Q: The target is a periplasmic copper-binding protein from Halogeometricum.

Target sequence: MASRRVPDDGRITEPGEYVLTGDRGIRGASPPSDAMIRIVSDGVTLDGRGHAVVGNGISDTTAIAADGESVLSDVVVENVAVEAWEVGLSLQSVDRATIRGVEATGNSYGLLLEGVAAPRLTNCAIRENLVGVSVDAASPPASAFDPRRDNDVSNNRLADVHREDDC

Starting binder: MSEREILEEVLENLKKKKAKIDELEENGADPEEIEKLKKKMERRLEGFLKIMKKRNFDPDIIEEYYEKMLKILES

The predicted pose of the binder on its target:
């Protein structure tokens, strides 16, 4: 299947492989209050091709979000950097999420997982965020999913990994 | 980075989020979207405070900054 360019408005509404053809920043896609790139379909592969999605330092914004009206399945996010957002990569109600080769730096949350089933996180570098990886109680427990396995999750100011059910 | 520096960062981020929401509201953004943003802002703040308590930040310092954060939310 031929790859498609991520749309200018950042909304991915159909299954397929999508690529970035250059860096994206807030000035280039001025969404009022939401994600720079938003995946709202099953069966999406987003391949950043080594490009970066760069925020403005701390607004209430997200670089890449995957969430829909119902559970999304088979979502892949790979080979992309997310820098200087409130949330670098946000996954909500996703089954079989694959996250590989993602670099998250300078965010409040590097990676935020809410109700994610069967996540696979590999070859990611999640560093210098306030919270590196946050995993809610509806996502798999530590015995089934450890973000530090096969990844560099380090030097995050408040926590490298936070799990809501640990309080 | 000290506990106060982390709390200052969270406070400054809260100020920026509130200012953006106020700007959108003044410019006529959808009230349902505004409410969604306000709830997200509050949820994120609660999350950071829970993490700080779990990491044993000094409760007196947390309380000091929480009072500042409430003023932002109420403005």
């Amino acid at each position: 299947m031929a790859s498609r360019r991520v749309p200018d408005d950042g909304r991915i509404t159909e299954p397929g492989e999508y690529v970035l053809t250059g860096d994206r920043g807030i000035r280039g896609a001025s969404p009022p209050s939401d994600a720079m790139i938003r995946i709202v379909s099953d069966g999406v592969t987003l391949d950043g091709r080594g490009h970066a999605v760069v925020g403005n330092g701390i607004s209430d914004t997200t670089a890449i979000a995957a969430d829909g009206e119902s559970v999304l399945s088979d979502v892949v996010v790979e080979n992309v950097a997310v820098e200087a957002w409130e949330v670098g990569l946000s996954l909500q109600s996703v089954d079989r999420a694959t996250i590989r080769g993602v670099e998250a730096t300078g965010n409040s949350y590097g990676l935020l997982l809410e109700g994610v089933a069967a996540p696979r996180l590999t070859n990611c570098a999640i560093r210098e965020n306030l919270v590196g990886v946050s995993v809610d109680a509806a996502s798999p427990p530590a015995s089934a999913f450890d973000p530090r396995r096969d990844n560099d999750v380090s030097n995050n100011r408040l926590a490298d990994v936070h799990r809501e059910d640990d309080c | 980075m000290s506990e106060r520096e982390i709390l200052e960062e969270v406070l400054e981020n809260l100020k920026k989020k509130k200012a953006k929401i106020d700007e959108l509201e003044e410019n006529g953004a959808d009230p349902e979207e505004i409410e969604k943003l306000k709830k997200k802002m509050e949820r994120r703040l609660e999350g950071f405070l829970k993490i700080m308590k779990k990491r044993n930040f000094d409760p007196d310092i947390i309380e000091e900054y929480y009072e500042k954060m409430l003023k932002i939310l109420e403005s």

Every structure and binding effect here is a computed prediction, not a measurement.

How would the binder substitutions Glu9→Ala, Asn13→Ser, Arg44→Phe and Phe57→Tyr change the interaction?

A: They are predicted to weaken it greatly, leaving no reliable placement. Binder Glu9 and Arg44 can no longer form salt bridges with target Arg157 and Glu86, though no single substitution can be blamed. The starting design remains the incumbent, the best so far.

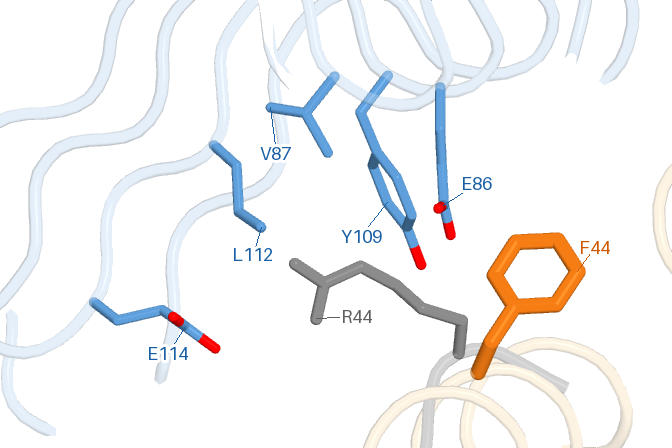
Arg44→Phe overlaid on the earlier pose near target Glu86 and Tyr109, with the old side chain gray, the new orange and the target blue. Here and below, any dashes link polar atoms that lie close in one sampled model; a bond that most other predictions lack is treated as absent in the text.

Q: True or false: Phe48→Tyr with Lys54→Phe would cost the binder some binding.

A: True, the predicted loss is large, and the docking is uncertain. In the incumbent, Phe48 lies against target Tyr109, Leu130 and Val131, while Lys54 grazes target His162 and Arg163. This variant cannot separate their effects.

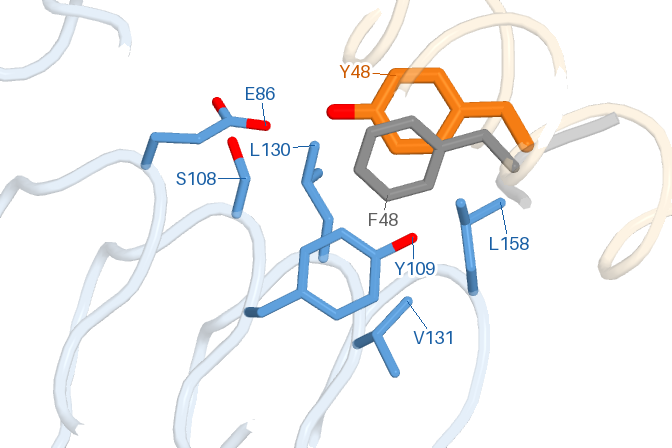
Phe48→Tyr near target Tyr109, Leu130 and Val131.

Q: Does Arg44→Phe with Ile51→Ala leave the target bound more firmly?

A: No, far less firmly in the prediction, with no dependable pose. Phenylalanine cannot pair with target Glu86, and alanine offers much less nonpolar surface to target Leu158 and His162. Either could matter.

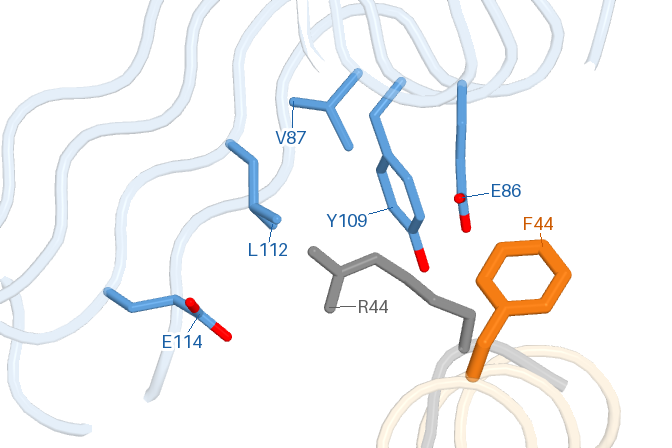
Arg44→Phe overlaid on the earlier pose near target Glu86 and Tyr109.

Q: How would Phe48→Tyr alone change the interaction?

A: It is predicted to strengthen it, and becomes the incumbent. The ring, on the binder's second helix, keeps its contacts with target Tyr109, Leu130 and Val131 and adds Leu158. This suggests that the earlier paired variant suffered from including Phe54.

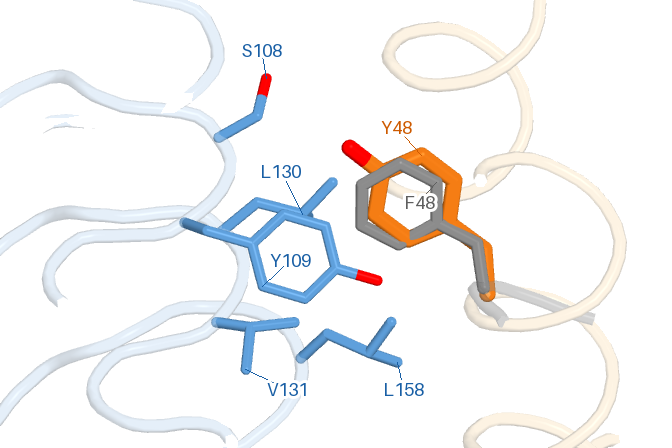
Phe48→Tyr among target Tyr109, Leu130, Val131 and Leu158.

Q: True or false: Arg43→Leu, Tyr48→Ile, Ile51→Leu and Lys54→Val together would cost binding.

A: True, much is predicted to be lost. Salt bridges from binder positions 43 and 54 to target Glu114 and Asp165 disappear. Ile48 only skims the patch the ring covered, and Leu51 keeps target His162 but loses Leu158.

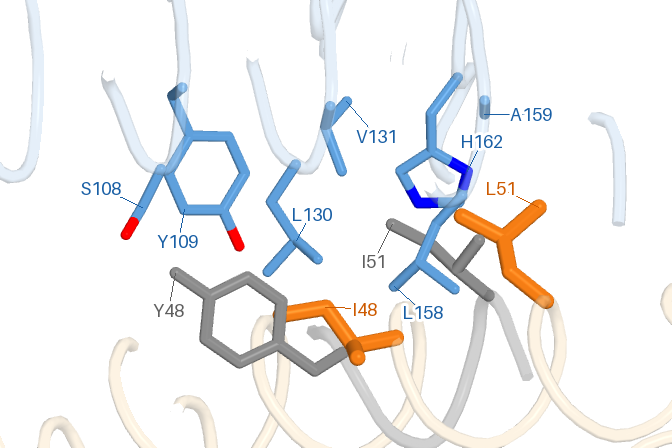
Ile51→Leu and Tyr48→Ile near target Tyr109, Leu158 and His162.

Q: Does Ile51→Thr hold the target more firmly than the incumbent does?

A: No, far less firmly by prediction, and the binder's position becomes unclear. Ile51 rests against target Leu158 and His162, where a smaller side chain bearing a hydroxyl probably suits the greasy surface poorly.

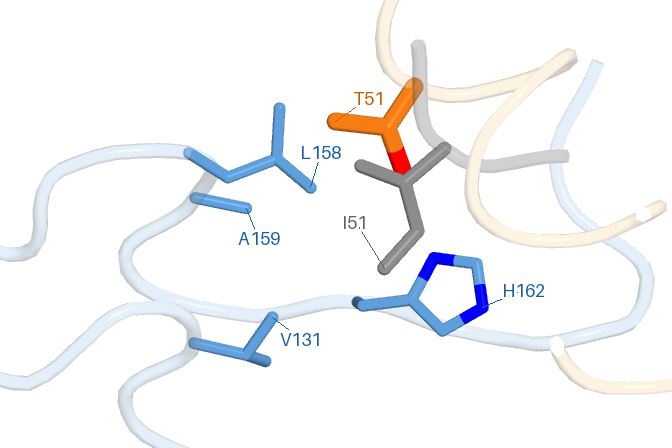
Ile51→Thr near target Leu158 and His162.

Q: What would Arg44→Lys do to the interaction?

A: It is expected to weaken it. Lysine still pairs with target Glu86 and touches Tyr109, but binder Tyr48 loses target Tyr109 and Val131, and binder Met52 loses target Leu158. Charge alone apparently does not preserve the neighbouring fit.

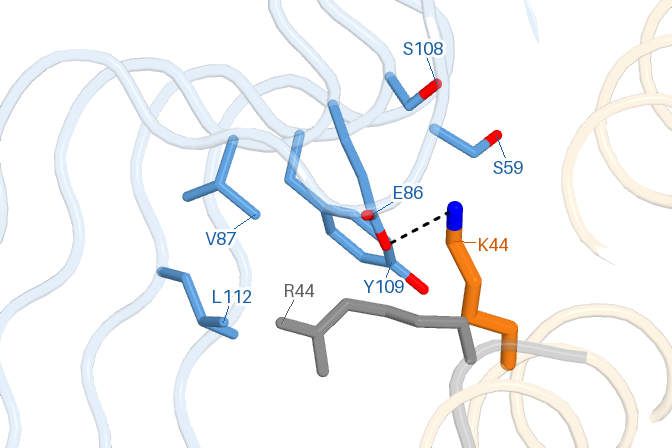
Arg44→Lys beside target Glu86 and Tyr109.

Q: True or false: Ile6→Val would cost binding.

A: True, the prediction is weaker. On the first helix, valine still meets target Arg157 and Leu158. Binder Val10 gains target Leu130, but Tyr48 and Met52 lose target Val131 and Leu158, so the shorter side chain may shift how the helices sit.

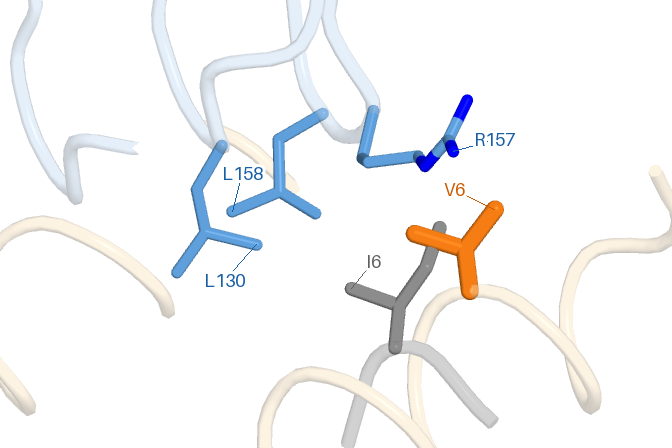
Ile6→Val beside target Arg157 and Leu158.

Q: Is the target bound more firmly with Arg44→Thr?

A: No, far less firmly in the model, which finds no trustworthy arrangement. Short, neutral threonine presumably replaces neither arginine's salt bridge to target Glu86 nor its reach to Tyr109.

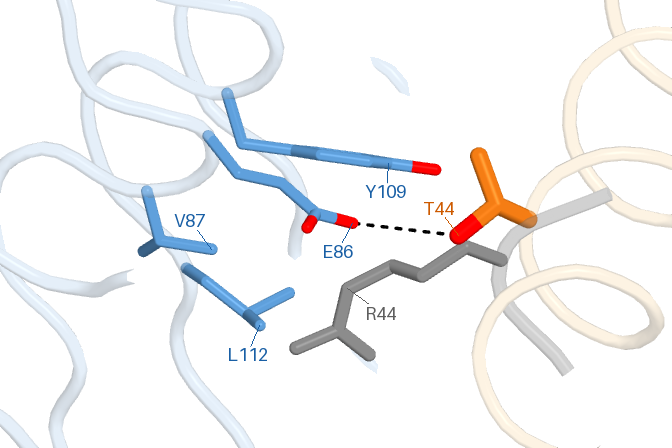
Arg44→Thr near target Glu86 and Tyr109.

Q: How would Lys17→Arg with Arg55→Gln change the interaction?

A: It likely wouldn't, by prediction, so the incumbent stays. Arg17 keeps the salt bridge to target Glu86 and adds contact with Asp60, while Gln55 gives up a hydrogen bond to target Leu158's backbone. A gain and a loss may cancel.

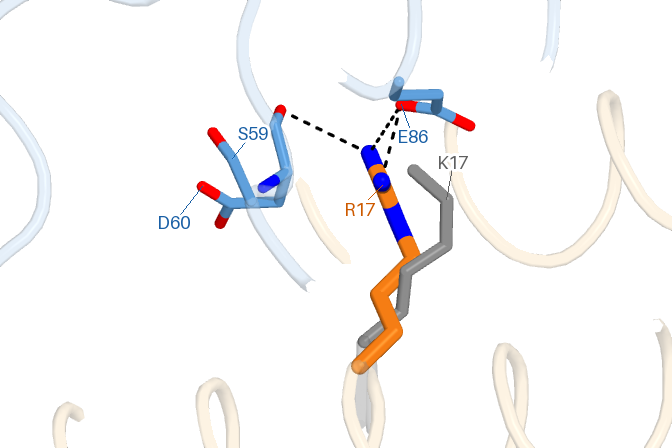
Lys17→Arg beside target Asp60 and Glu86.

Q: True or false: Met1→Lys, Arg43→Phe, Tyr48→His and Arg55→Lys would cost binding.

A: True, the predicted loss is large, with no clear binding geometry. Lys1 puts positive charge where methionine touched target Arg157, Phe43 cannot pair with target Glu114, and His48 is smaller and more polar than tyrosine. Their shares, and that of Lys55, are unresolved.

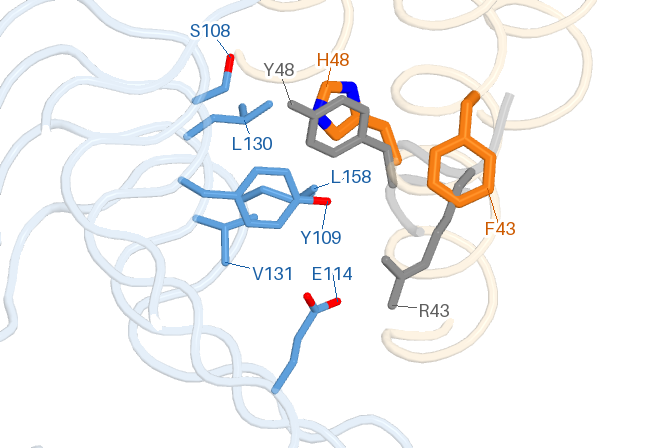
Tyr48→His and Arg43→Phe near target Tyr109, Glu114 and Leu130.

Q: Does Leu24→Phe with Lys54→Arg give a firmer hold?

A: No, a much weaker one is predicted, without a settled pose. In the incumbent, Leu24 touches target Pro32, and Lys54 bonds to target Asp165 and the Arg163 backbone. Both replacements are bulkier but chemically similar, and the contacts don't explain the drop.

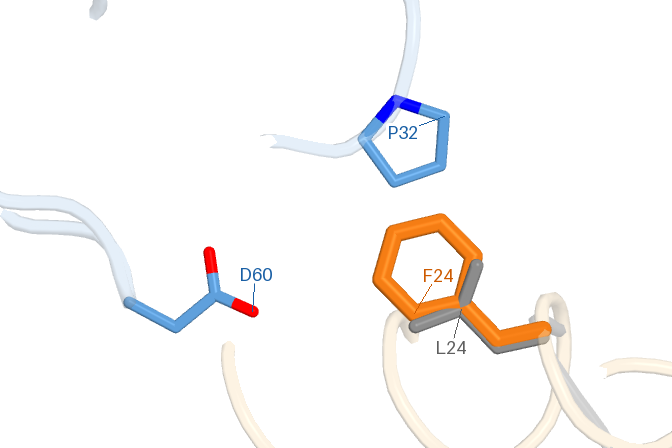
Leu24→Phe overlaid on the earlier pose near target Pro32.

Q: How would Asn13→Leu, Lys20→Tyr, Arg43→Tyr and Ile51→Val change the interaction?

A: They are predicted to strengthen it greatly, and all four enter the incumbent. Tyr20 trades target Asp60 for Ile58 and Ser59, while binder Lys40 picks up a salt bridge to that aspartate. Val51 adds target Val131 to Leu158 and His162. Leu13 loses a hydrogen bond to target Ser108 and Tyr43 the salt bridge to target Glu114, so those appear dispensable here. Credit belongs to the set.

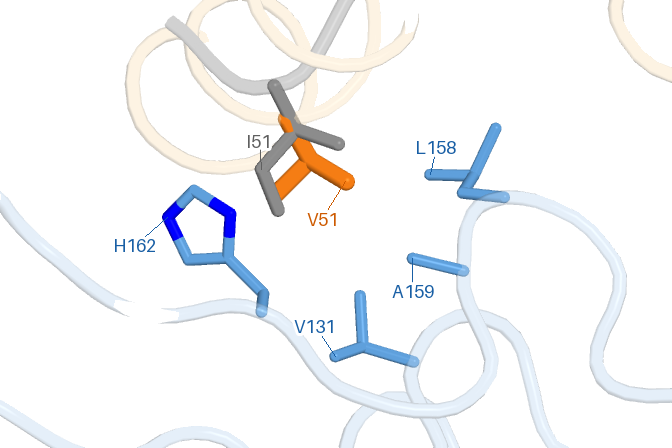
Ile51→Val among target Val131, Leu158 and His162.

Q: True or false: Val10→Pro would cost binding.

A: True, a great deal in the prediction. Proline lies closer against target Leu130 than valine did, but binder Met52 loses target Leu158. Lacking a backbone amide hydrogen, proline probably distorts the first helix.

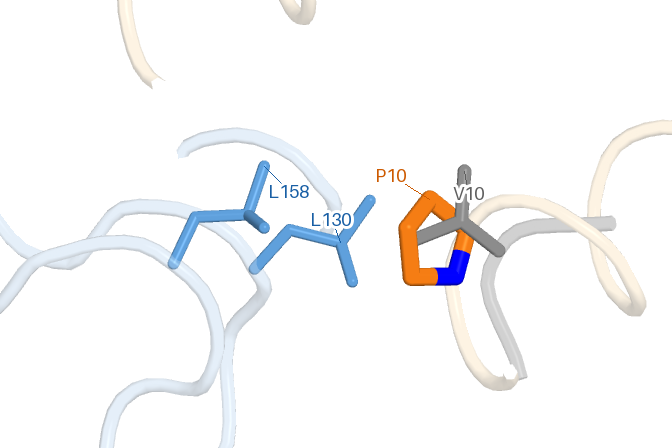
Val10→Pro near target Leu130 and Leu158.

Q: Does Lys17→Arg with Met52→Ala bind the target more firmly?

A: Yes, more firmly as modelled, and both are carried forward. Arg17 now bridges target Asp60 as well as Glu86 and hydrogen-bonds to the Ile58 backbone, as its broad guanidinium group allows. Ala52 only brushes target Leu158, which binder Tyr48 also leaves, but binder Ile6 gains it. Arg17 is a plausible contributor, though never tested alone.

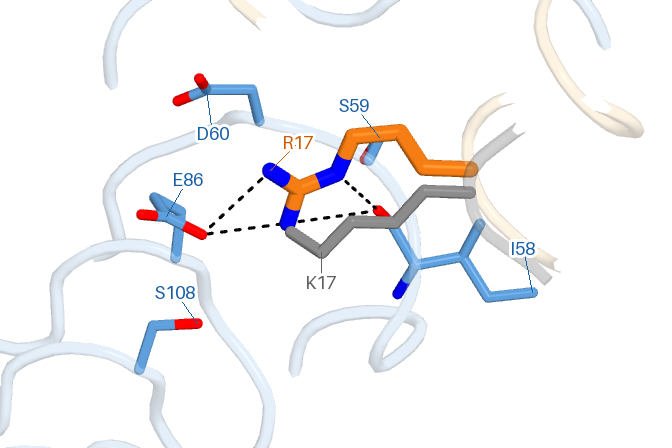
Lys17→Arg among target Ile58, Asp60 and Glu86.

Q: What would Tyr48→Asn do to the interaction?

A: It is predicted to weaken it sharply. In this incumbent, Tyr48 hydrogen-bonds to target Glu86 and Ser108 while lying against Tyr109 and Leu130. Asparagine, apparently too short for that role, contacts only target Leu158, and binder Arg17 loses target Asp60.

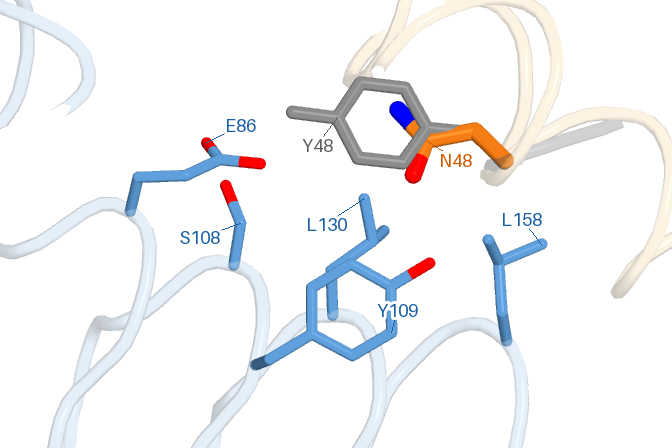
Tyr48→Asn near target Glu86, Ser108, Tyr109 and Leu158.

Q: True or false: Glu9→Gln with Leu13→Phe would cost binding.

A: True, the expected loss is large. Gln9 reduces the salt bridge with target Arg157 to a hydrogen bond, and Phe13 makes only glancing contacts. Binder Val10 and Arg44 lose target Leu130 and Asp60. Lost charge or added bulk could be responsible.

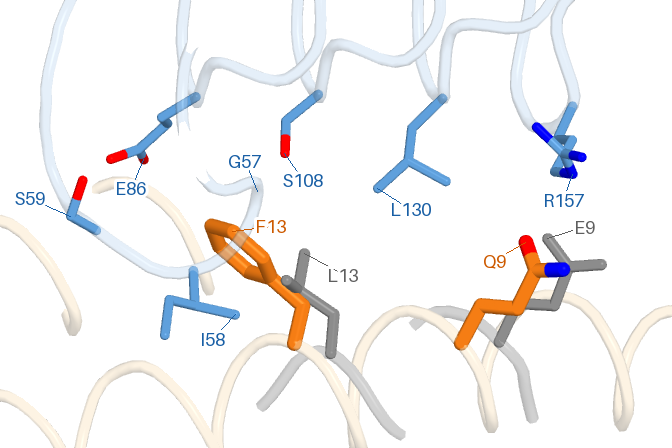
Leu13→Phe and Glu9→Gln near target Gly57, Ser108 and Arg157.

Q: Does Arg17→Trp with Val51→Ile leave the target bound more firmly?

A: No, far less firmly by prediction. Tryptophan touches target Asp60 and Glu86 but forms neither salt bridge, and the bond to the Ile58 backbone goes. Ile51 loses target Val131. Isoleucine served in earlier incumbents, which casts more suspicion on Trp17 without proving it responsible.

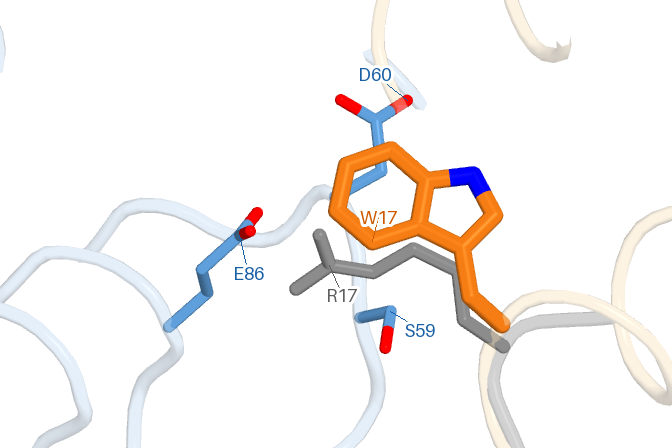
Arg17→Trp near target Ser59, Asp60 and Glu86, with the old binder overlaid on the new pose.

Q: Which design is best overall?

A: The one carrying Asn13→Leu, Lys17→Arg, Lys20→Tyr, Arg43→Tyr, Phe48→Tyr, Ile51→Val and Met52→Ala. It is predicted to bind far better than the start, with a confidently modelled interface.

Final binder: MSEREILEEVLELLKKRKAYIDELEENGADPEEIEKLKKKMEYRLEGYLKVAKKRNFDPDIIEEYYEKMLKILES

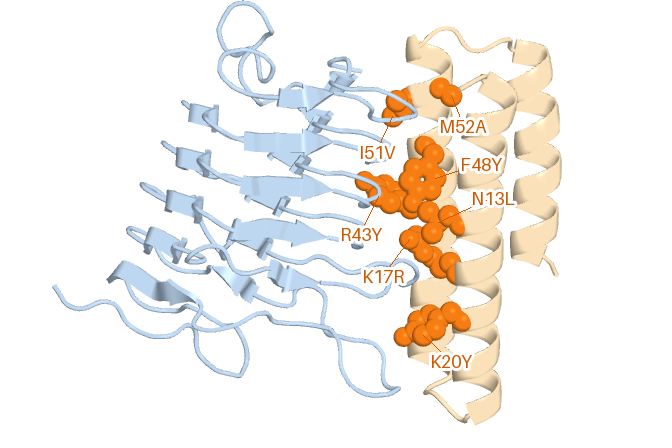
The final complex, with the target pale blue, the binder pale orange and side chains that differ from the start as orange spheres.

Q: What does this target want from a binder?

A: The predictions favor positive side chains facing target Asp60 and Glu86: arginine at binder positions 17 and 44, supported by Lys40. They favor tyrosine at 48, whose ring covers target Tyr109 and Leu130 while it hydrogen-bonds to Glu86 and Ser108. Around target Leu158 they favor nonpolar binder residues, namely Ile6, Val51 and Phe57.

The best design also sets Tyr20 against target Ile58, Glu9 against target Arg157, Lys54 against target Asp165 and Arg55 against the target Leu158 backbone, though none of these is tested alone.

The predictions disfavor shortening Ile6, replacing Arg44 even with lysine, small polar residues at 48 or 51, and proline at 10 within the first helix.